Acidic, basic and greasy side chains lie close together on this site of a GatB/YqeY domain-containing protein from a Deltaproteobacteria bacterium. A binder has to cover the aromatic and aliphatic patches of a mostly helical surface while coping with the charges around them. All structures and effects on binding described here were computed, not measured, and may be mistaken.

The target sequence: MALKSRLEDELKKALKARETSRLNAIREIIGALNYAELNKSGDQAGPLSKQEETQVLSKLKKRHQESIEAFEKGNRPELAAKEKAELLVIEEFLPAGMSAEEITQMVREAIAGLGVKGMKEMGRVMAALKDKYVGRADGKVVSEEVKRQLSELAGS

The starting design, a 92-residue minibinder: QKRRRIRKLRKEFKDEFRTSLRDRVERRLDAAAILAAMEEDDDDDDDDDDEDDEKRRARMKAFIKDFLGELFIRYVQFFAEFIERVADVLDQ

The predicted pose of the binder on its target:
């Protein structure tokens, strides 16, 4: 079932059950997906791919994590709890994330498969990985691991 | 019967506005204010001068615009749906 159709069905269920945090999170996801779709341009115009949908959900997850940190440090635990409840709902729609070990292995395999040896070729490595980690890992975490492994190769 | 149906639709729209749009904006602004205060306390970890502050402000502005753009699109879609449903009731 397409993600938006699934969200619309879940919205109806949350309305019937009067589940406020779930309802709020589903509305946020639908709004973010629609906004992302309207902002596509050029050769990328059209409905969101599954990878693009997962990028939207990952952005929302990060946004909620930042708010949770702010509210906990600012001693607003009631607002942190609202953010956490909504984050749990967003996570239901995300595919399982990659562990640090899975990221390390994915990067190792890409570097070995391309035969690259240095930081000059980081762009090639990132391009080869894009379809493998999108929606399952943060691109900054993947790029830091690529940098780390390419640096080890140069030092060996 | 038309007026009663329109009154129900209006109530549904007001509830959506309050629980999905206004409350979320208020929480996001509260979080942004706390984050701004924390950045002021951690300035010593920042090695660059005015350029890093300008980049940080630009990132915050872009984040807020993106968040509000998402909410605005959802609001416009609900408002358009509300108007179409009122028109359907009036045409019956």
């Amino acid at each position: 079932m397409a993600l938006k159709s699934r969200l619309e069905d879940e919205l109806k269920k949350a309305l019937k059950a009067r589940e406020t945090s779930r309802l709020n999170a589903i509305r946020e996801i639908i709004g973010a997906l629609n906004y992302a779709e309207l902002n596509k341009s050029g050769d990328q115009a059209g409905p969101l791919s599954k990878q693009e949908e997962t990028q939207v959900l990952s952005k929302l997850k990060k946004r909620h994590q930042e708010s949770i940190e702010a509210f906990e440090k600012g001693n607003r635990p009631e607002l942190a709890a609202k953010e956490k409840a909504e984050l749990l709902v967003i996570e239901e729609f995300l595919p399982a994330g990659m562990s640090a070990e899975e990221i390390t292995q994915m990067v190792r395999e890409a570097i070995a498969g391309l035969g690259v040896k240095g930081m000059k070729e980081m762009g090639r490595v990132m391009a080869a990985l894009k379809d493998k980690y999108v929606g399952r890992a943060d691109g900054k975490v993947v790029s830091e691991e690529v940098k780390r492994q390419l640096s080890e190769l140069a030092g060996s | 019967q038309k007026r009663r149906r329109i009154r129900k639709l209006r109530k549904e729209f007001k509830d959506e506005f309050r629980t999905s749009l206004r409350d979320r904006v208020e929480r996001r602004l509260d979080a942004a204010a706390i984050l701004a205060a924390m950045e002021e306390d951690d300035d010593d970890d920042d090695d660059d001068d005015d350029e890093d502050d300008e980049k940080r402000r630009a990132r915050m502005k872009a984040f807020i615009k993106d968040f509000l753009g998402e909410l605005f699109i959802r609001y416009v879609q609900f408002f358009a749906e509300f108007i179409e449903r009122v028109a359907d009731v009036l045409d019956q």

The binder met the target with two helices. Helix 1 ran past the target's F71 and L79, and helix 2 past its G31 and Y35. Each candidate added mutations to the template, the best design up to that point, and was compared with it. Mutations always refer to the binder.

## Candidate 1: E16D, R27F, G69D

With E16D, R27F and G69D, predicted affinity fell sharply. No reliable pose emerged, leaving only the old contacts as clues. The binder's R27, on helix 1, had lain against the target's L79 and K82 and formed salt bridges with its E83 and E86, which phenylalanine cannot do. E16D also shortened the partner of the target's own R27, and G69D put a charge near the target's Y35. Any of these could have contributed.

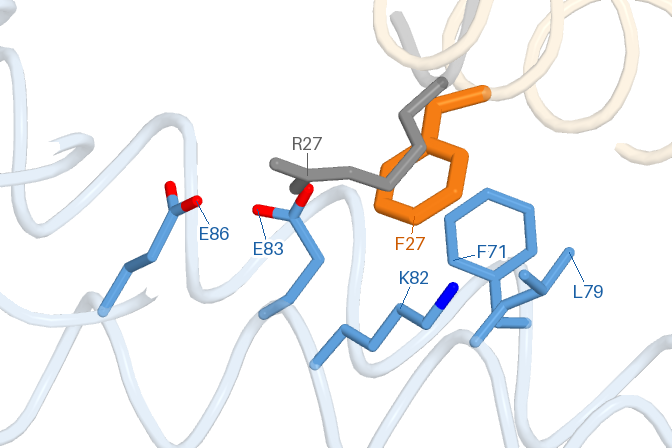
R27F among the target's F71, L79, K82, E83 and E86, with the old side chain gray, the new one orange and target residues blue. Dashes in these pictures mark polar contacts in a single prediction; the text counts only contacts that most of the models share.

## Candidate 2: A31L, F63Y, E70D

A31L, F63Y and E70D left predicted affinity about the same. On helix 1, leucine kept alanine's contacts with the target's S67 and F71, suggesting room for a larger residue. On helix 2, Y63 made no lasting contact, and the shorter D70 gave up salt bridges to the target's K59 and R63. A new bridge from the binder's D30 to the target's R76 may have compensated. The template stayed.

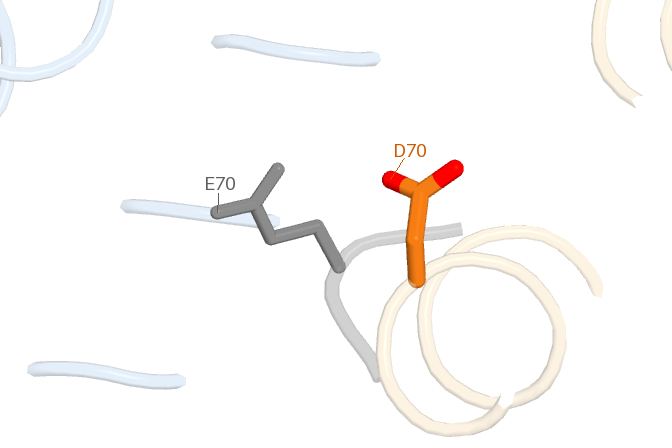
E70D, with the old binder laid onto the new pose and no target residue close enough to draw.

## Candidate 3: E16K, R74E, Q77N

Predicted affinity held roughly steady under E16K, R74E and Q77N. K16 lost the salt bridge to the target's R27, while E74 on helix 2 came to rest against that arginine, perhaps an offsetting exchange. The shorter N77 no longer hydrogen-bonded to the target's N34. Neither lost bond appeared essential here, and the starting design remained the template.

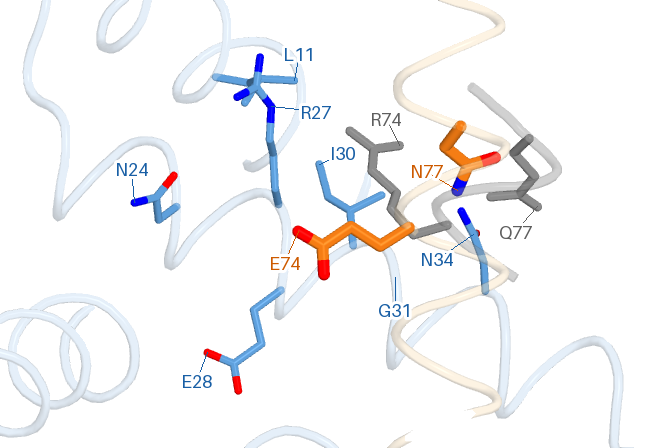
R74E and Q77N near the target's R27, I30, G31 and N34.

## Candidate 4: D30E, D50A, G69V

The combination of D30E, D50A and G69V was expected to enhance affinity. On helix 1, D30 had rested against the target's F71. Glutamate, one methylene longer, also lay against the target's L79 and formed a salt bridge with its R76, suiting a greasy patch with a charged rim. On helix 2, valine settled against the target's Y35, which glycine had only grazed. Position 50 stayed out of contact. The credit could not be divided, and all three mutations entered the template.

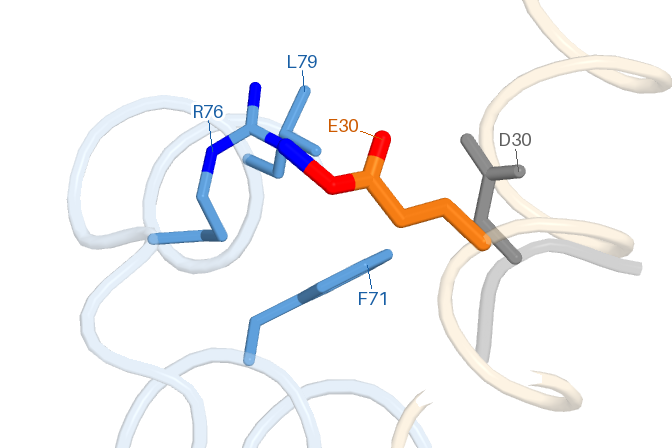
D30E beside the target's F71, R76 and L79.

## Candidate 5: R28D, M38Y, V69W

Predicted affinity fell with R28D, M38Y and V69W. The binder's R28, on helix 1, had lain along the target's R63 despite their like charges. Aspartate looked like a better electrostatic match but scarcely reached it, so side-chain contact may have mattered more than charge. Y38 and W69 kept their predecessors' partners, the target's K73 and Y35 respectively, and found no new ones. The mutations were dropped.

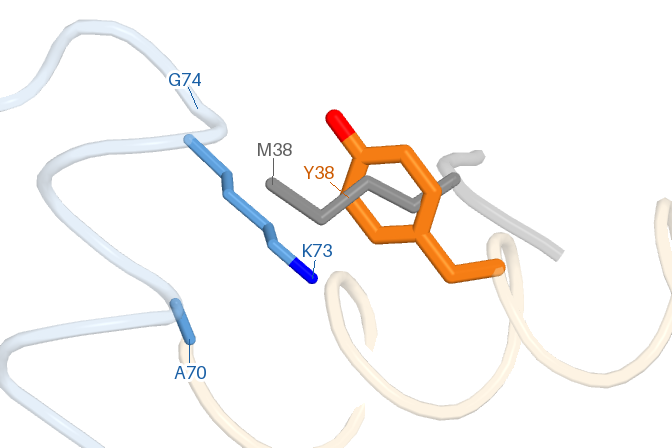
M38Y next to the target's A70, K73 and G74.

## Candidate 6: R27K, A31D, V69A

R27K, A31D and V69A were expected to reduce affinity greatly. The complex could not be modelled with confidence. Lysine kept the charge at binder position 27 but lacked the broad guanidinium group that had engaged the target's E83 and E86. D31 put a carboxylate where alanine had met the target's F71, a potentially costly burial, and A69 offered less surface to the target's Y35.

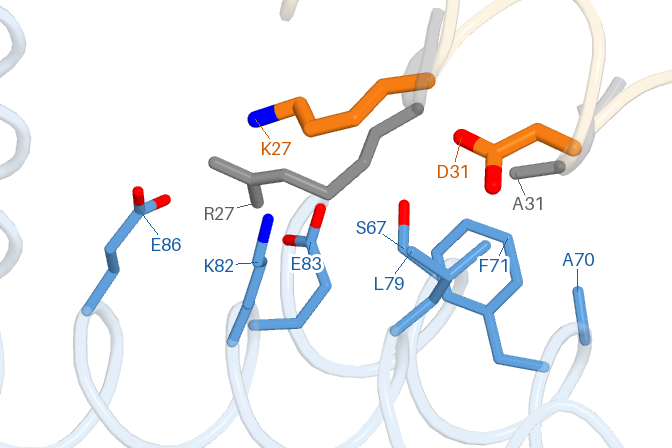
R27K and A31D laid onto the earlier design's pose, with the target's S67, F71, L79, E83 and E86.

## Candidate 7: Q77N, E81K, E84M

Three helix 2 mutations, Q77N, E81K and E84M, sent predicted affinity steeply down. The pose shifted. The binder's E81 had touched the target's L11 and formed a salt bridge with its R27, whereas lysine held no contact. N77 lost glutamine's fit against the target's R27 and I30, and M84 found no partner. Since candidate 3 had tolerated Q77N, though on an earlier template, the charge reversal was the likelier culprit.

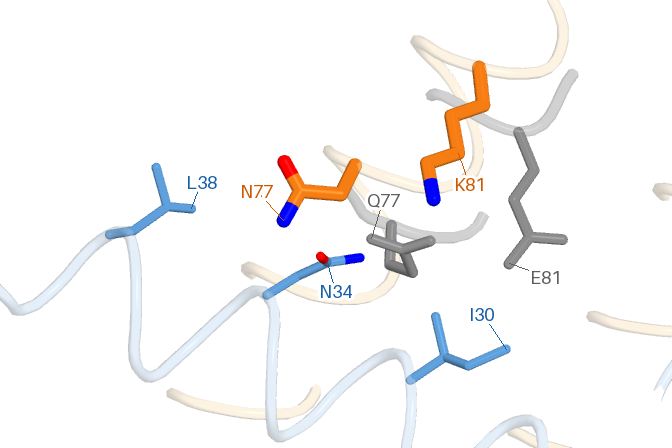
Q77N and E81K, with the old binder laid onto the new pose and the target's I30, N34 and L38 drawn.

## Candidate 8: R28E, I73S, F78L

A large drop in predicted affinity followed R28E, I73S and F78L. Like aspartate before it, E28 only brushed the target's R63. On helix 2, S73 kept isoleucine's contacts with the target's G31 and Y35 and added a hydrogen bond to the G31 backbone, but that did not rescue the candidate. Position 78 had no steady partner either way, although the binder's E81 slipped off the target's L11 and R27. The contacts did not fully explain so large a loss.

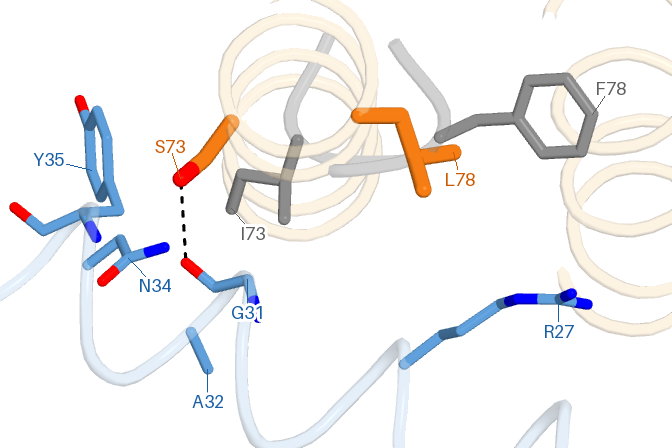
I73S and F78L, shown with the target's R27, G31, A32, N34 and Y35.

## Candidate 9: F13L, A31Y, I73Q

Predicted affinity rose with F13L, A31Y and I73Q. Tyrosine at binder position 31 kept the target's S67 and F71 and extended over its A70, plausibly covering that shallow surface better than alanine. Q73 preserved the contacts with the target's G31 and Y35, while L13 on helix 1 just skimmed the target's L15. The tyrosine was an appealing explanation, though never tested alone. This candidate became the template.

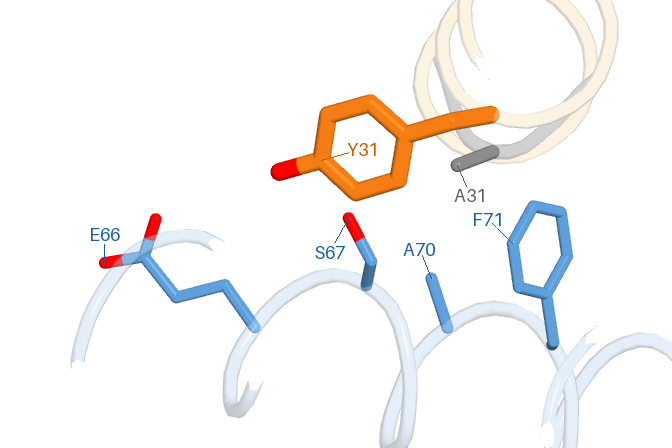
A31Y against the target's E66, S67, A70 and F71.

## Candidate 10: R28I, V69A, Q77L

R28I, V69A and Q77L were expected to reduce affinity. Isoleucine at binder position 28 lost both arginine's contact with the target's R63 and its hydrogen bond to the target's S67. A69 still touched the target's Y35, and L77 still lay against its R27 and I30. Position 28 was thus the most visible loss, and the template was kept.

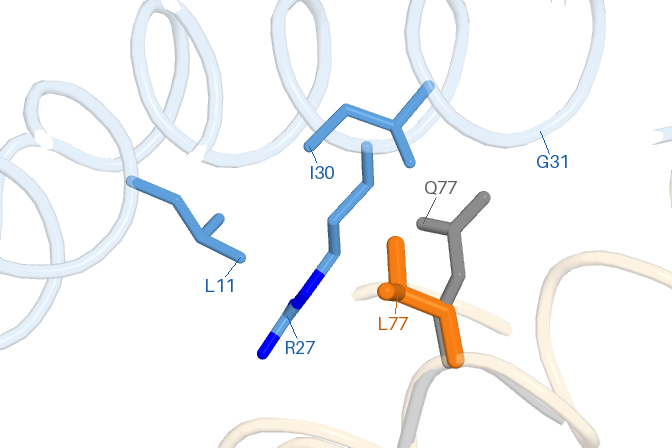
Q77L among the target's L11, R27, I30 and G31.

## Candidate 11: R24H, D47L, A62K

For R24H, D47L and A62K, predicted affinity went up. The binder's R24, on helix 1, had formed salt bridges with the target's E28, E83 and E86 while sitting near its R63. Histidine gave up those bridges and hardly touched R63. Meanwhile the binder's R27 gained contact with the target's F71 and E83, and the binder's E70 with the target's R63. Relief of crowded positive charge may have helped, but the contacts gave no firm answer. Neither L47, in a loop, nor K62, on helix 2, engaged the target. All three mutations were carried forward.

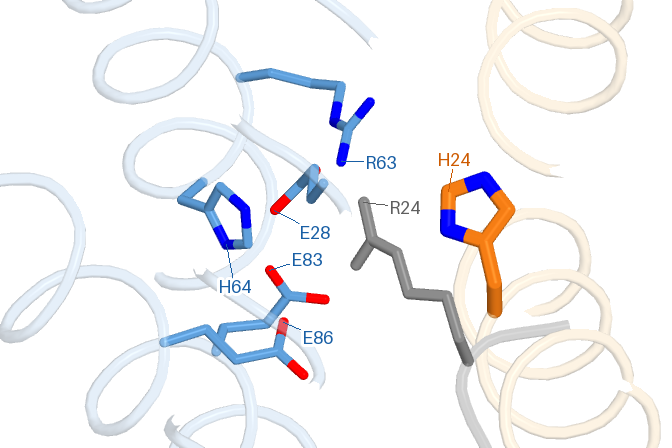
R24H near the target's E28, R63, H64, E83 and E86.

## Candidate 12: R28W, I34N, E84Y

Under R28W, I34N and E84Y, predicted affinity plunged. No trustworthy pose was found. The binder's I34, on helix 1, had covered the target's A70, F71 and G74, a largely nonpolar patch that probably suited asparagine poorly. R28W again removed the arginine alongside the target's R63. E84Y eliminated a like-charge pairing with the target's E8, but any benefit was hidden.

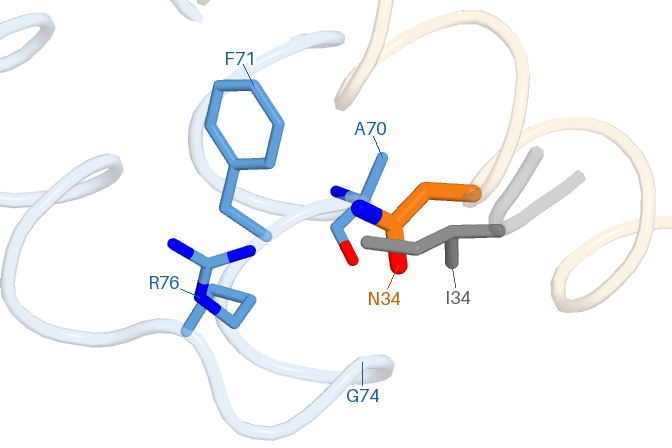
I34N facing the target's A70, F71, G74 and R76.

## Candidate 13: F67L, E84A, V86S

F67L, E84A and V86S, all on helix 2, made little difference to predicted affinity. Binder positions 67 and 86 had no stable target contact before or after. Alanine removed the negative charge near the target's E8, suggesting that this repulsion had cost little. The template was unchanged.

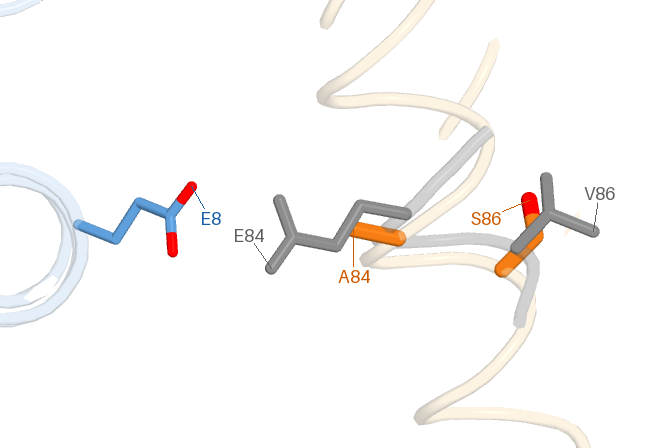
E84A and V86S, with the target's E8.

## Candidate 14: L13M, F72N, Q73P

Together, L13M, F72N and Q73P were expected to reduce affinity markedly. The binder's F72 had leaned on the target's Y35, and asparagine lost that aromatic contact. P73 still met the target's G31 and Y35 but no longer its A32. Proline also lacks a backbone NH and may have strained helix 2. M13 lost only a faint contact with the target's R27.

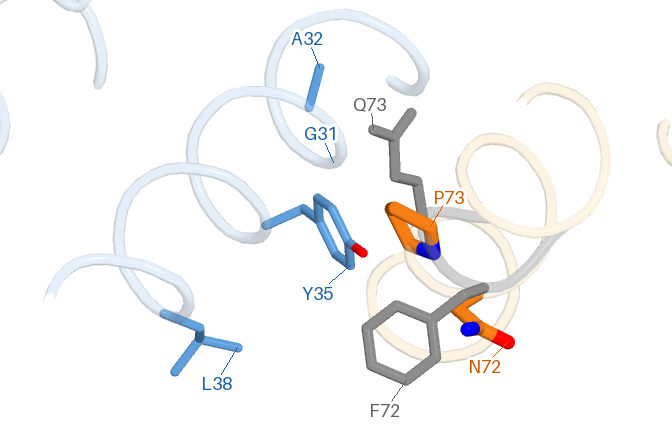
Q73P and F72N by the target's G31, A32, Y35 and L38.

## Candidate 15: R28Y, E70Y, E81W

Predicted affinity dropped heavily with R28Y, E70Y and E81W. The model could not place the binder reliably. Aromatic rings had replaced both residues that met the target's R63, including the salt-bridging E70, as well as the glutamate paired with the target's R27. Rings can stack against arginine, but they supply no countercharge and may not have fitted.

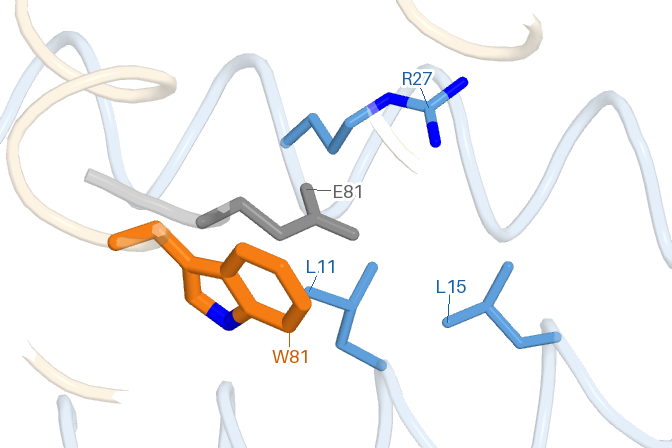
E81W near the target's L11, L15 and R27.

## Candidate 16: E16R, R28I, E81R

E16R, R28I and E81R were expected to reduce affinity severely. Again there was no dependable pose. The binder's E16 and E81 had both formed salt bridges with the target's R27, so reversing them probably turned attraction into repulsion. R28I had also been part of candidate 10's smaller decline.

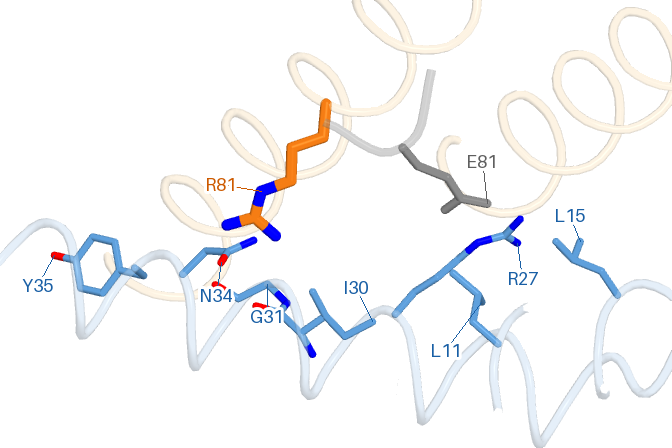
E81R laid onto the earlier design's pose, with the target's L11, L15, R27 and I30.

## What the predictions favored

The best design was candidate 11, which had a confidently modelled interface and far higher predicted affinity than the start. It carried F13L, R24H, D30E, A31Y, D47L, D50A, A62K, G69V and I73Q.

Its sequence: QKRRRIRKLRKELKDEFRTSLRDHVERRLEYAAILAAMEEDDDDDDLDDAEDDEKRRARMKKFIKDFLVELFQRYVQFFAEFIERVADVLDQ

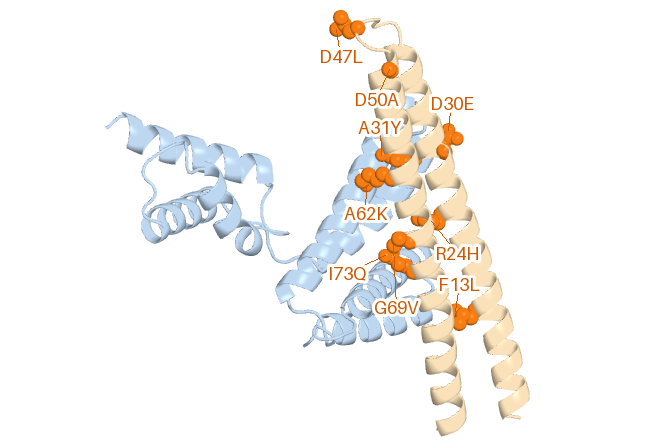
The final complex, with the target pale blue, the binder pale orange and side chains that differ from the start as orange spheres.

Mutations always came in groups, so preferences at single positions remain inferences. On helix 1, the predictions favored nonpolar cover for the target's A70 and F71, supplied by the binder's Y31 and I34. At the rim, they favored long charged side chains, with the binder's R27 pairing with the target's E83 and E86, and its E30 with the target's R76. Every candidate that replaced the binder's R28 lost predicted affinity, despite the like charge of the neighboring target R63.

On helix 2, the favored arrangement put the binder's V69, F72 and Q73 around the target's Y35. The binder's E70 faced the target's R63, though losing that bridge was tolerated once. An acid at binder position 81 faced the target's R27, backed by the more dispensable E16.

The predictions argued against an acid at binder position 31, a small polar residue at 34 or 72, proline at 73, a positive charge at 81, and replacing the arginine at 27 or 28. They also cautioned against judging a design by its salt bridges alone, since predicted affinity rose when the binder's R24 and its bridges were gone.